# Mutating a minibinder against a Prevotellaceae sigma-70 factor

Target sequence: MTETEFKQEAATARPKLVSIALRYLKNSDEAEDIVQDAMLRLWQIHAELNLPLMPIASVITRNIAIDRLRHAMPHTAISSLQAIQAEERTETDERIDRMLHIMNTLPTFQQAILHLRHIDGMEYAGIAQITGSTEAAIRQAVSRARRAVLKQYNNGK

Starting binder sequence: MSEKEILKELKEKIKKAKEEAEKLDEKDKKEIEKLIKKAEKIIKELDETDFEENPEYASFLVAKLTQLYIQIKWLMFFLPALKGIN

The two are predicted to dock like this:
């Protein structure tokens, strides 16, 4: 999409993205920071996107919010749930942390298409449309992203 | 969308993820089941939570359940290949 289209779509999307961020972080200042970060990342890839902006913007905002929730103080103010979950940390939890860290090193575009496909269940045709690509190209990009994560994980991260 | 509606959707998503995990080999299934058990504990806590009396706690638990669901889905995506090249 063009710069003008992006600015118009982003202005419409912004209050909805703040609402999404607030579901994870109950601090409005943190939610605004998350949305600002999301808008910057979306700006970096806007030339590769078609209308509408909301599907991919929602994914990026949610990913940033969840990442901040994971890196928030592990013993936060919600003590009863924290005590329960902290006592159950396992080898599986360590594996997930490593995997998600590697996921966060992928280019924003790759992270977004993986999430749209695997978490949100969007069909390849829909992803191809919003990214100005073909279904075959999206299938190939998903496969490459999966292999890149696994290669990095196996290399001793 | 209300926190109760989100919880209803998450319960269905966790149920489907549990069914999908049955199709994995025993080793992968066991790893997914550890996270599903954590999700089920949060669901039980949410079922015992009055959302109108404790809205902030309910919202926090829904957010944690969402995070856990996403972790389950990513682990299911990568697990077959994490044991070797697929």
């Amino acid at each position: 999409m063009t710069e003008t289209e992006f600015k118009q779509e982003a202005a419409t999307a912004r209050p909805k993205l703040v609402s999404i961020a607030l579901r994870y972080l109950k601090n409005s200042d943190e939610a605004e920071d998350i949305v600002q970060d999301a808008m910057l990342r979306l700006w970096q890839i806007h030339a590769e996107l078609n209308l509408p902006l909301m599907p991919i913007a929602s994914v990026i905002t949610r990913n940033i919010a969840i990442d901040r929730l994971r890196h928030a103080m592990p013993h936060t103010a919600i003590s009863s749930l924290q005590a329960i979950q902290a006592e159950e940390r396992t080898e599986t939890d360590e594996r997930i942390d490593r995997m998600l860290h590697i996921m966060n090193t992928l280019p924003t575009f790759q992270q977004a298409i993986l999430h749209l496909r695997h978490i949100d269940g969007m069909e390849y045709a829909g992803i191809a449309q919003i990214t100005g690509s073909t279904e075959a190209a999206i299938r190939q990009a998903v496969s490459r992203a999966r292999r890149a994560v696994l290669k990095q994980y196996n290399n001793g991260k | 969308m209300s926190e109760k509606e989100i919880l209803k959707e998450l319960k269905e998503k966790i149920k489907k993820a549990k069914e999908e995990a049955e199709k994995l080999d025993e080793k992968d299934k066991k790893e997914i089941e550890k996270l599903i058990k954590k999700a089920e504990k949060i669901i039980k806590e949410l079922d015992e939570t009055d959302f109108e009396e404790n809205p902030e706690y309910a919202s926090f638990l829904v957010a944690k359940l969402t995070q856990l669901y996403i972790q389950i889905k990513w682990l299911m995506f990568f697990l077959p290949a994490l044991k070797g090249i697929n």

The target is a sigma-70 family RNA polymerase sigma factor from Prevotellaceae, or possibly one domain of it. The site is mostly helical. It includes a hydrophobic surface formed by target Ile96, Met99, Leu100, Met103, Leu114, Ile119 and Val149, with charged Asp93, Arg95 and Arg146 alongside. The 86-residue binder meets it mainly through helix 3, supported by helix 2.

All structures and binding outcomes here are computed predictions, and none is measured. Each trial mutates the running best, which at first is the starting binder.

## 1. Leu82 to Glu

Binder Leu82, late in helix 3, lies against target Arg95, Leu150 and Tyr153. Changing it to Glu seems not to matter for predicted binding, and Leu82 stays. The glutamate forms a salt bridge with Arg95 but leaves Leu150 and Tyr153, so the charge pair may roughly repay the lost hydrophobic packing.

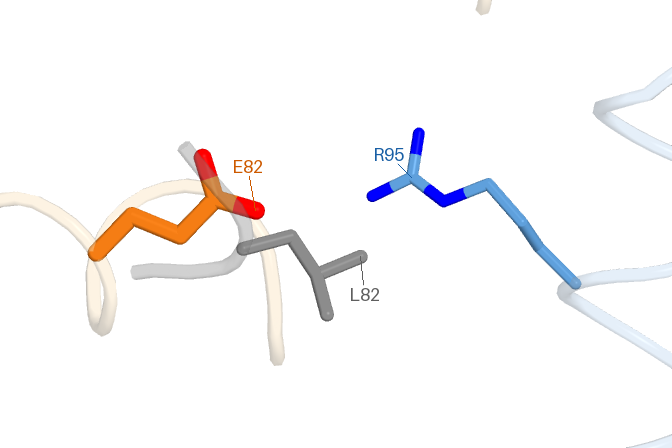
Leu82 to Glu beside target Arg95, with the old binder laid onto the new pose, the old side chain gray, the new one orange and the target's residues blue. Throughout, dashed lines are the polar contacts of just the one model drawn; the text follows the consensus of the predictions, so the two can differ.

## 2. Phe78 to Met

In helix 3, binder Phe78 touches target Met99, Met103, Arg146, Val149 and Leu150. Mutating it to Met has no clear effect on modelled binding and is not kept. Methionine holds on to Met99, Met103 and Val149, while binder Ala81 loses target Leu150. A flexible hydrophobic chain apparently covers enough of this patch to stand in for the ring.

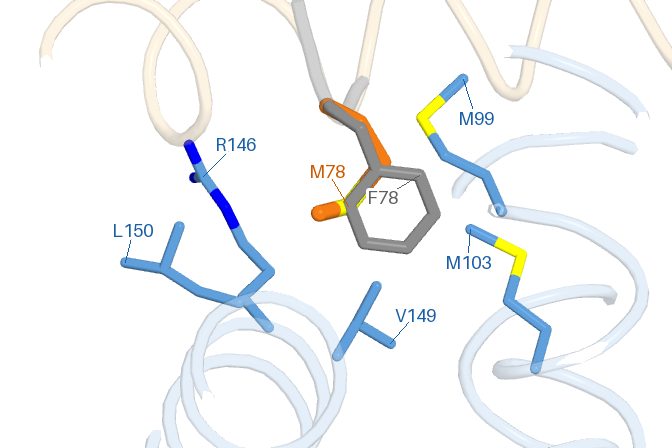
Phe78 to Met among target Met99, Met103, Arg146, Val149 and Leu150.

## 3. Ile70 to Leu and Leu75 to Phe

Both mutations fall in helix 3, where binder Ile70 rests on target Ile119 and binder Leu75 on target Met99. Once they are in the sequence, affinity is expected to be about unchanged, so neither carries forward. Both contacts survive and Phe75 also reaches target Ile96, but a backbone hydrogen bond between binder Lys73 and target His118 disappears. Preserving hydrophobic character may explain the even result.

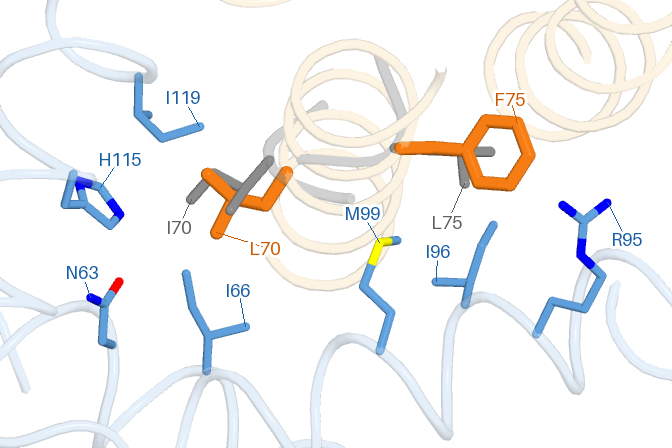
Ile70 to Leu and Leu75 to Phe, with target Ile96, Met99 and Ile119.

## 4. Glu31 to Leu

Binder Glu31, in helix 2, makes a hydrogen bond to target Thr92 and a salt bridge with Arg95. The Leu form is predicted to perform on a par with the running best and is set aside. Leucine gives up those polar bonds and simply leans on Thr92. Binder Lys34 gains a salt bridge with target Asp93, which may compensate.

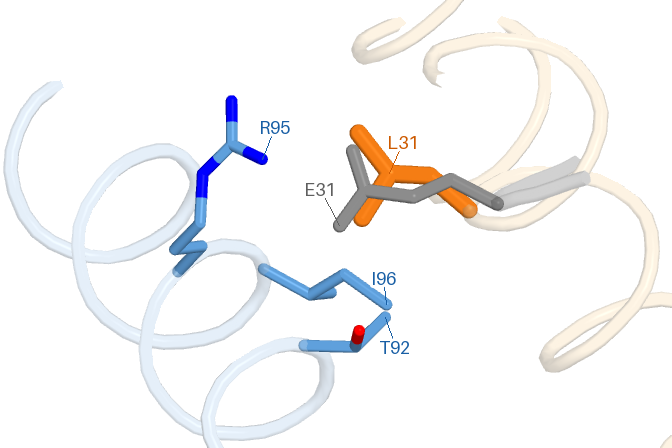
Glu31 to Leu near target Thr92, Arg95 and Ile96.

## 5. Ala81 to Ile

Binder Ala81, in helix 3, touches target Leu150. Carrying Ile here, the binder forms a modelled interaction that about matches that of the running best, which keeps its alanine. Isoleucine meets the same Leu150, while binder Phe78 loses it. The added bulk seems to redistribute packing without extending it.

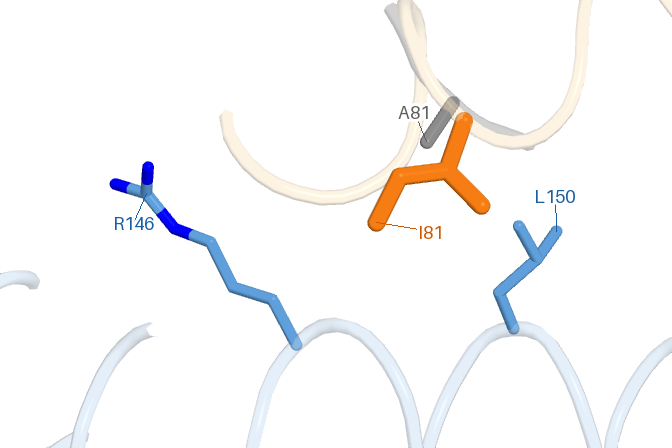
Ala81 to Ile beside target Arg146 and Leu150.

## 6. Leu82 to Val

This mutation shortens binder Leu82, the neighbor of target Arg95, Leu150 and Tyr153. It appears to make little difference to predicted binding and is dropped. Valine has no lasting contact with the target, which suggests that the leucine's packing contributes little in this design.

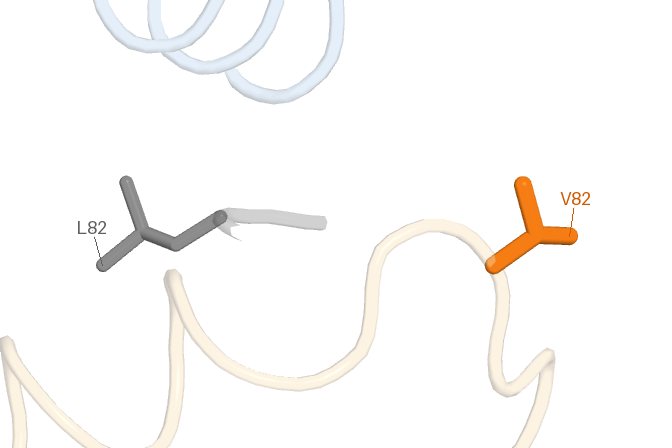
Leu82 to Val, with the old binder laid onto the new pose and no target residue near enough to draw.

## 7. Lys38 to Leu and Ile42 to Val

In helix 2, binder Lys38 forms a salt bridge with target Asp93, while binder Ile42 has no regular partner on the target. The paired mutations leave computed binding about the same and are not retained. Leu38 lies against target Glu87 and Glu88, and Val42 reaches Ile84. New polar bonds from binder Lys64 and Gln71 to target Glu88 may offset the lost salt bridge.

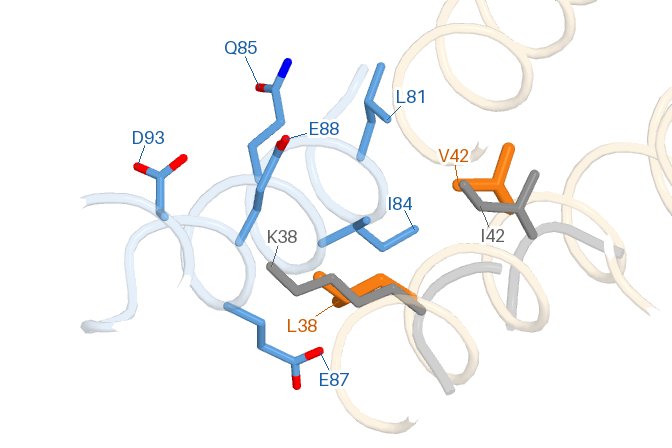
Lys38 to Leu and Ile42 to Val, with target Ile84, Glu87, Glu88 and Asp93.

## 8. Ala81 to Ser

Binder Ala81, next to target Leu150, gains a hydroxyl group. With Ser in the sequence, predicted affinity is essentially unchanged, and Ala81 remains. Serine keeps the Leu150 contact and adds a hydrogen bond to target Arg146. Such a bond may gain little because both partners can otherwise bond to water.

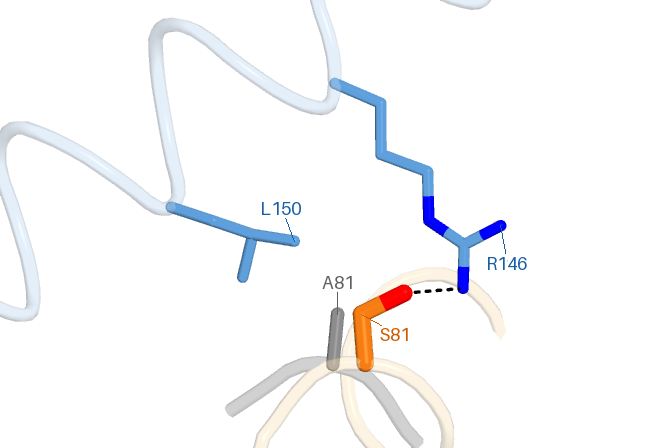
Ala81 to Ser beside target Arg146 and Leu150.

## 9. Ala63 to Asp and Trp74 to Leu

In helix 3, binder Ala63 touches target Tyr24, and binder Trp74 spreads across target Leu100, Met103, Leu114, His115, His118 and Ile119. The double mutant is predicted to perform worse than the running best and is discarded. Its position on the target is too uncertain for contacts to explain the result. Burying a charge or removing the broad ring could each be costly, and this trial cannot separate them.

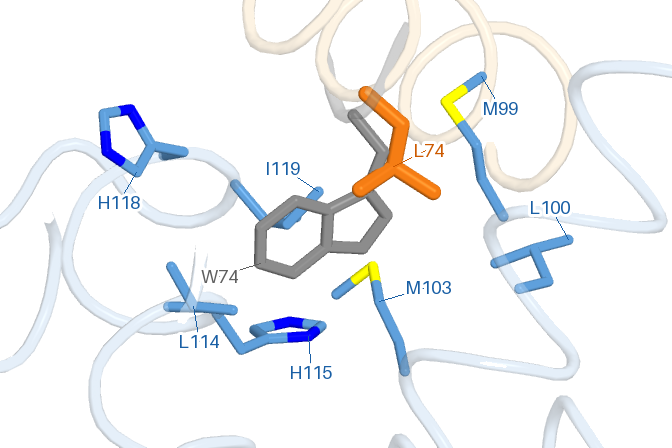
Trp74 to Leu, with target Leu100, Met103, Leu114, His115, His118 and Ile119.

## 10. Glu31 to Val and Trp74 to Lys

Binder Glu31 bonds to target Thr92 and Arg95, while binder Trp74 covers the patch around target Met103 and Ile119. Carrying Val and Lys in their places, the binder forms a predicted interaction stronger than that of the running best. Both mutations carry forward.

Val31 sits against target Thr92 and Ile96, Lys74 lies along Met103 and Ile119, and binder Lys34 gains a hydrogen bond to target Thr90. Valine may suit the edge of the hydrophobic surface, and lysine's carbon chain may replace some of the ring's packing with less bulk. Neither mutation can be credited alone.

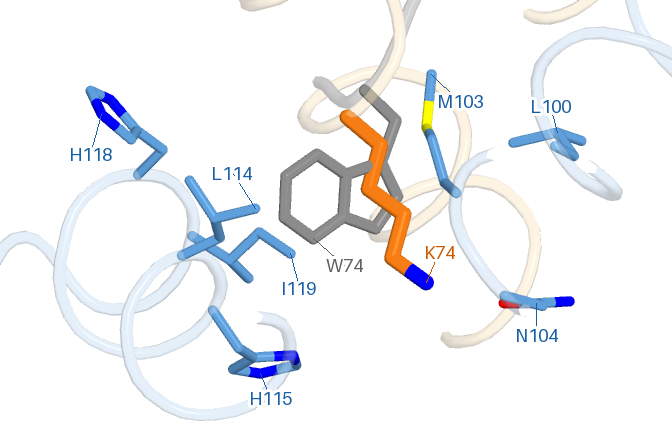
Trp74 to Lys, with target Leu100, Met103, Asn104 and Ile119.

## 11. Ile70 to Val

Binder Ile70 now touches target His115 and Ile119, and Val shortens it by one carbon. The mutation seems to help predicted binding greatly, and this design becomes the running best.

Valine keeps the same partners, and the gains appear elsewhere. Binder Lys74 forms a hydrogen bond with target Asn104, and binder Phe77 reaches target Met103 and Ala145 while leaving Val142. A salt bridge from binder Glu3 to target Lys26 is lost. The smaller side chain plausibly lets helix 3 settle into a better fit.

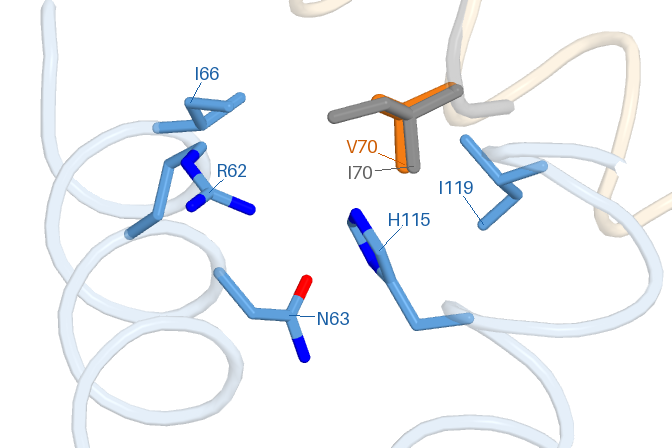
Ile70 to Val near target Ile66, His115 and Ile119.

## 12. Phe77 to Met

The ring of binder Phe77, in helix 3, sits among target Met103, Leu114, His118, Ala145 and Arg146. Once Met replaces it, affinity is expected to be far lower, so Phe77 stays. Methionine retains only Leu114 and His118. A broad, rigid ring is probably needed to span the different sides of this pocket.

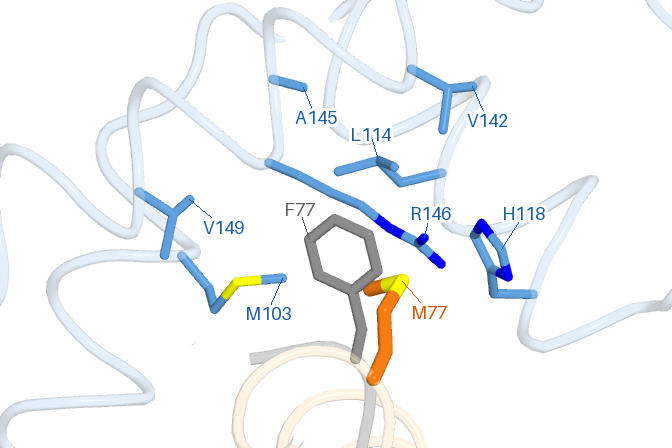
Phe77 to Met among target Met103, Leu114, His118, Ala145 and Arg146.

## 13. Lys38 to Ala and Phe60 to His

Binder Lys38 now rests on target Gln85 and shares a backbone hydrogen bond with it. Binder Phe60, in helix 3, touches target Met73, Ala77 and Leu81. The form with Ala38 and His60 is modelled to perform far worse than the running best and is not kept.

Ala38 makes no stable target contact, and His60 keeps Met73 but exchanges Ala77 and Leu81 for target Lys26. The shortened chain, the more polar ring on a hydrophobic patch, or both could be responsible.

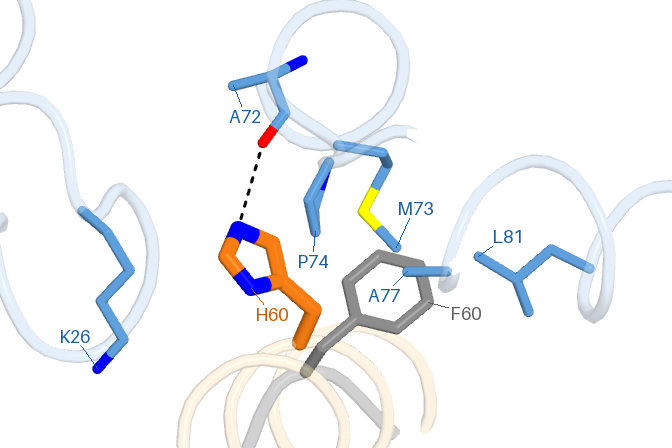
Phe60 to His, with target Lys26, Met73, Ala77 and Leu81.

## 14. Ala63 to Phe and Asn86 to Asp

Binder Ala63 now faces target Leu69, and binder Asn86, in the terminal loop, only grazes target Arg146. With Phe and Asp there, the computed interaction is much weaker than that of the running best, and both are dropped.

Phe63 adds contact with target Ile66, while Asp86 has no lasting partner. However, binder Gln67 loses its hydrogen bond to the Ile66 backbone, binder Val70 leaves target His115, and the salt bridge from binder Asp28 to target Arg95 breaks. The large ring may wedge helix 3 out of place, though an effect of Asp86 cannot be excluded.

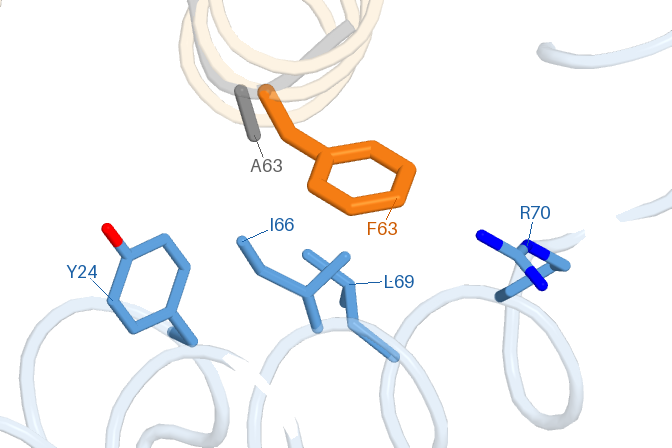
Ala63 to Phe near target Tyr24, Ile66, Leu69 and Arg70.

## 15. Phe77 to Tyr and Ala81 to Gln

Binder Phe77 occupies the pocket lined by target Met103, Leu114, His118, Ala145 and Arg146, and binder Ala81 also touches Arg146. The mutations together seem to hurt predicted binding badly, and the running best stands.

Gln81 gains a hydrogen bond to Arg146 and reaches target Leu150, but Tyr77 keeps only His118, and binder Lys74 loses its bond to target Asn104. The pocket may have no place for a hydroxyl. Earlier tolerance at binder position 81 points toward the tyrosine, but does not isolate it.

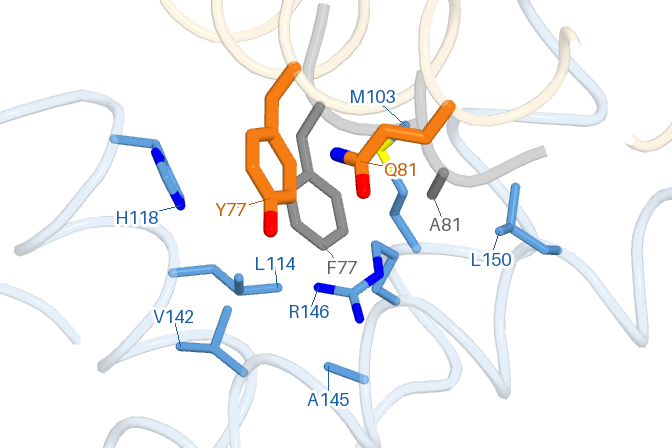
Phe77 to Tyr and Ala81 to Gln, with target Met103, His118, Arg146 and Leu150.

## 16. Phe78 to Lys

Binder Phe78 now lies against target Met99, Ile102, Met103, Val149 and Tyr153. Mutating it to Lys sharply weakens modelled binding, so Phe78 is retained. Lysine reaches only Met99 and Val149. Since methionine is tolerated here in the starting binder, the likely problem is a charge in hydrophobic surroundings, on top of the reduced packing.

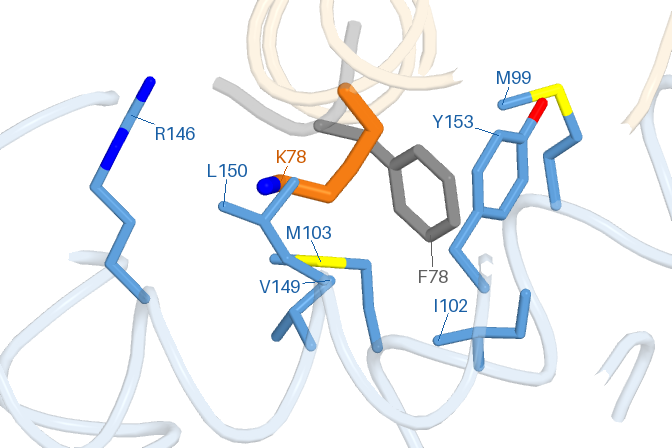
Phe78 to Lys among target Met99, Ile102, Met103, Val149 and Tyr153.

## 17. Leu79 to Ile

Binder Leu79, in helix 3, touches target Met99. With Ile in its place, expected affinity is about the same, and the mutation is not adopted. Isoleucine, which branches closer to the backbone, no longer reliably reaches the target. This contact therefore seems peripheral.

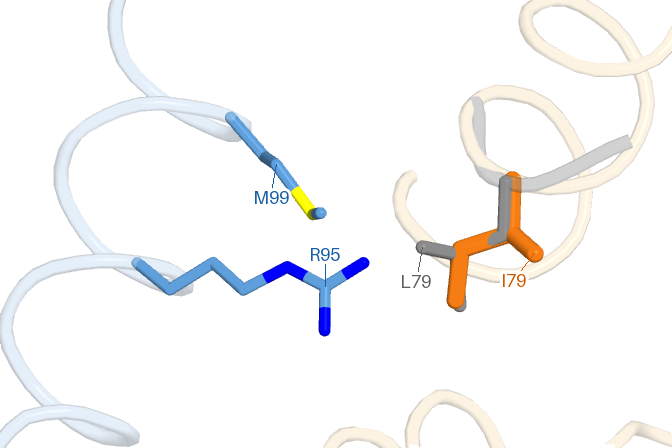
Leu79 to Ile near target Arg95 and Met99.

## 18. Lys74 to Leu

Binder Lys74 runs along target Leu100 and Met103 and forms a hydrogen bond with Asn104. The Leu form is predicted to perform far worse than the running best, so Lys74 stays. Leucine touches target Met103 and Ile119 but cannot make that bond. Binder Phe77 also loses Met103, and binder Gln67 its bond to target Ile66. This position appears to reward a long, slim chain with a polar tip.

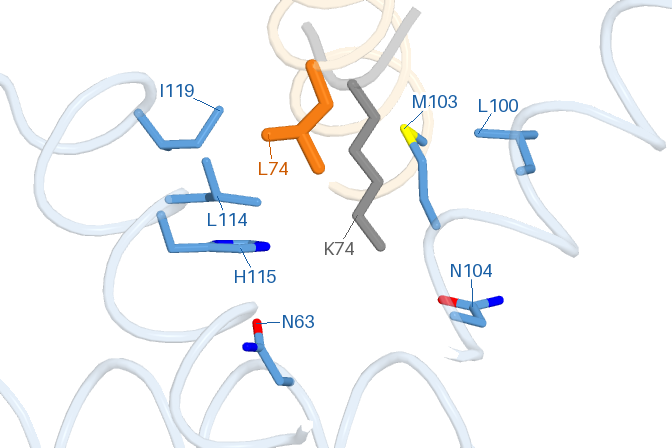
Lys74 to Leu, with target Leu100, Met103, Asn104 and Ile119.

## The overall best design

The best design comes from trial 11 and carries Glu31 to Val, Ile70 to Val and Trp74 to Lys. It is predicted to bind far better than the starting binder, and its interface is modelled with confidence.

Final binder sequence: MSEKEILKELKEKIKKAKEEAEKLDEKDKKVIEKLIKKAEKIIKELDETDFEENPEYASFLVAKLTQLYVQIKKLMFFLPALKGIN

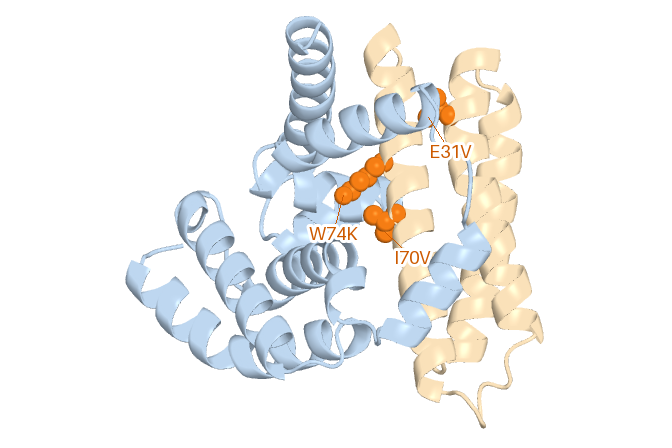
The final complex, with the target pale blue, the binder pale orange and the side chains that differ from the start as orange spheres.

## What this target wants from a binder

The predictions favor an interface carried by binder helix 3. They prefer a compact Val70 against target His115 and Ile119, and a Lys74 that crosses target Leu100 and Met103 to reach Asn104. Binder position 77 does best with Phe in the pocket around target Leu114 and Ala145. Position 78 calls for a sizeable hydrophobic side chain against target Met99, Met103 and Val149.

On the weaker evidence of paired mutations, the predictions also favor binder Val31 and Lys38 in helix 2, along with Phe60 and a small Ala63. Binder positions 79, 81 and 82 tolerate the single mutations tried, without gain.

The predictions argue against Leu at binder position 74, Met and probably Tyr at 77, Lys at 78, and possibly bulk or charge at 63. Overall, they favor side chains sized to let helix 3 fit closely over simply adding hydrophobic bulk.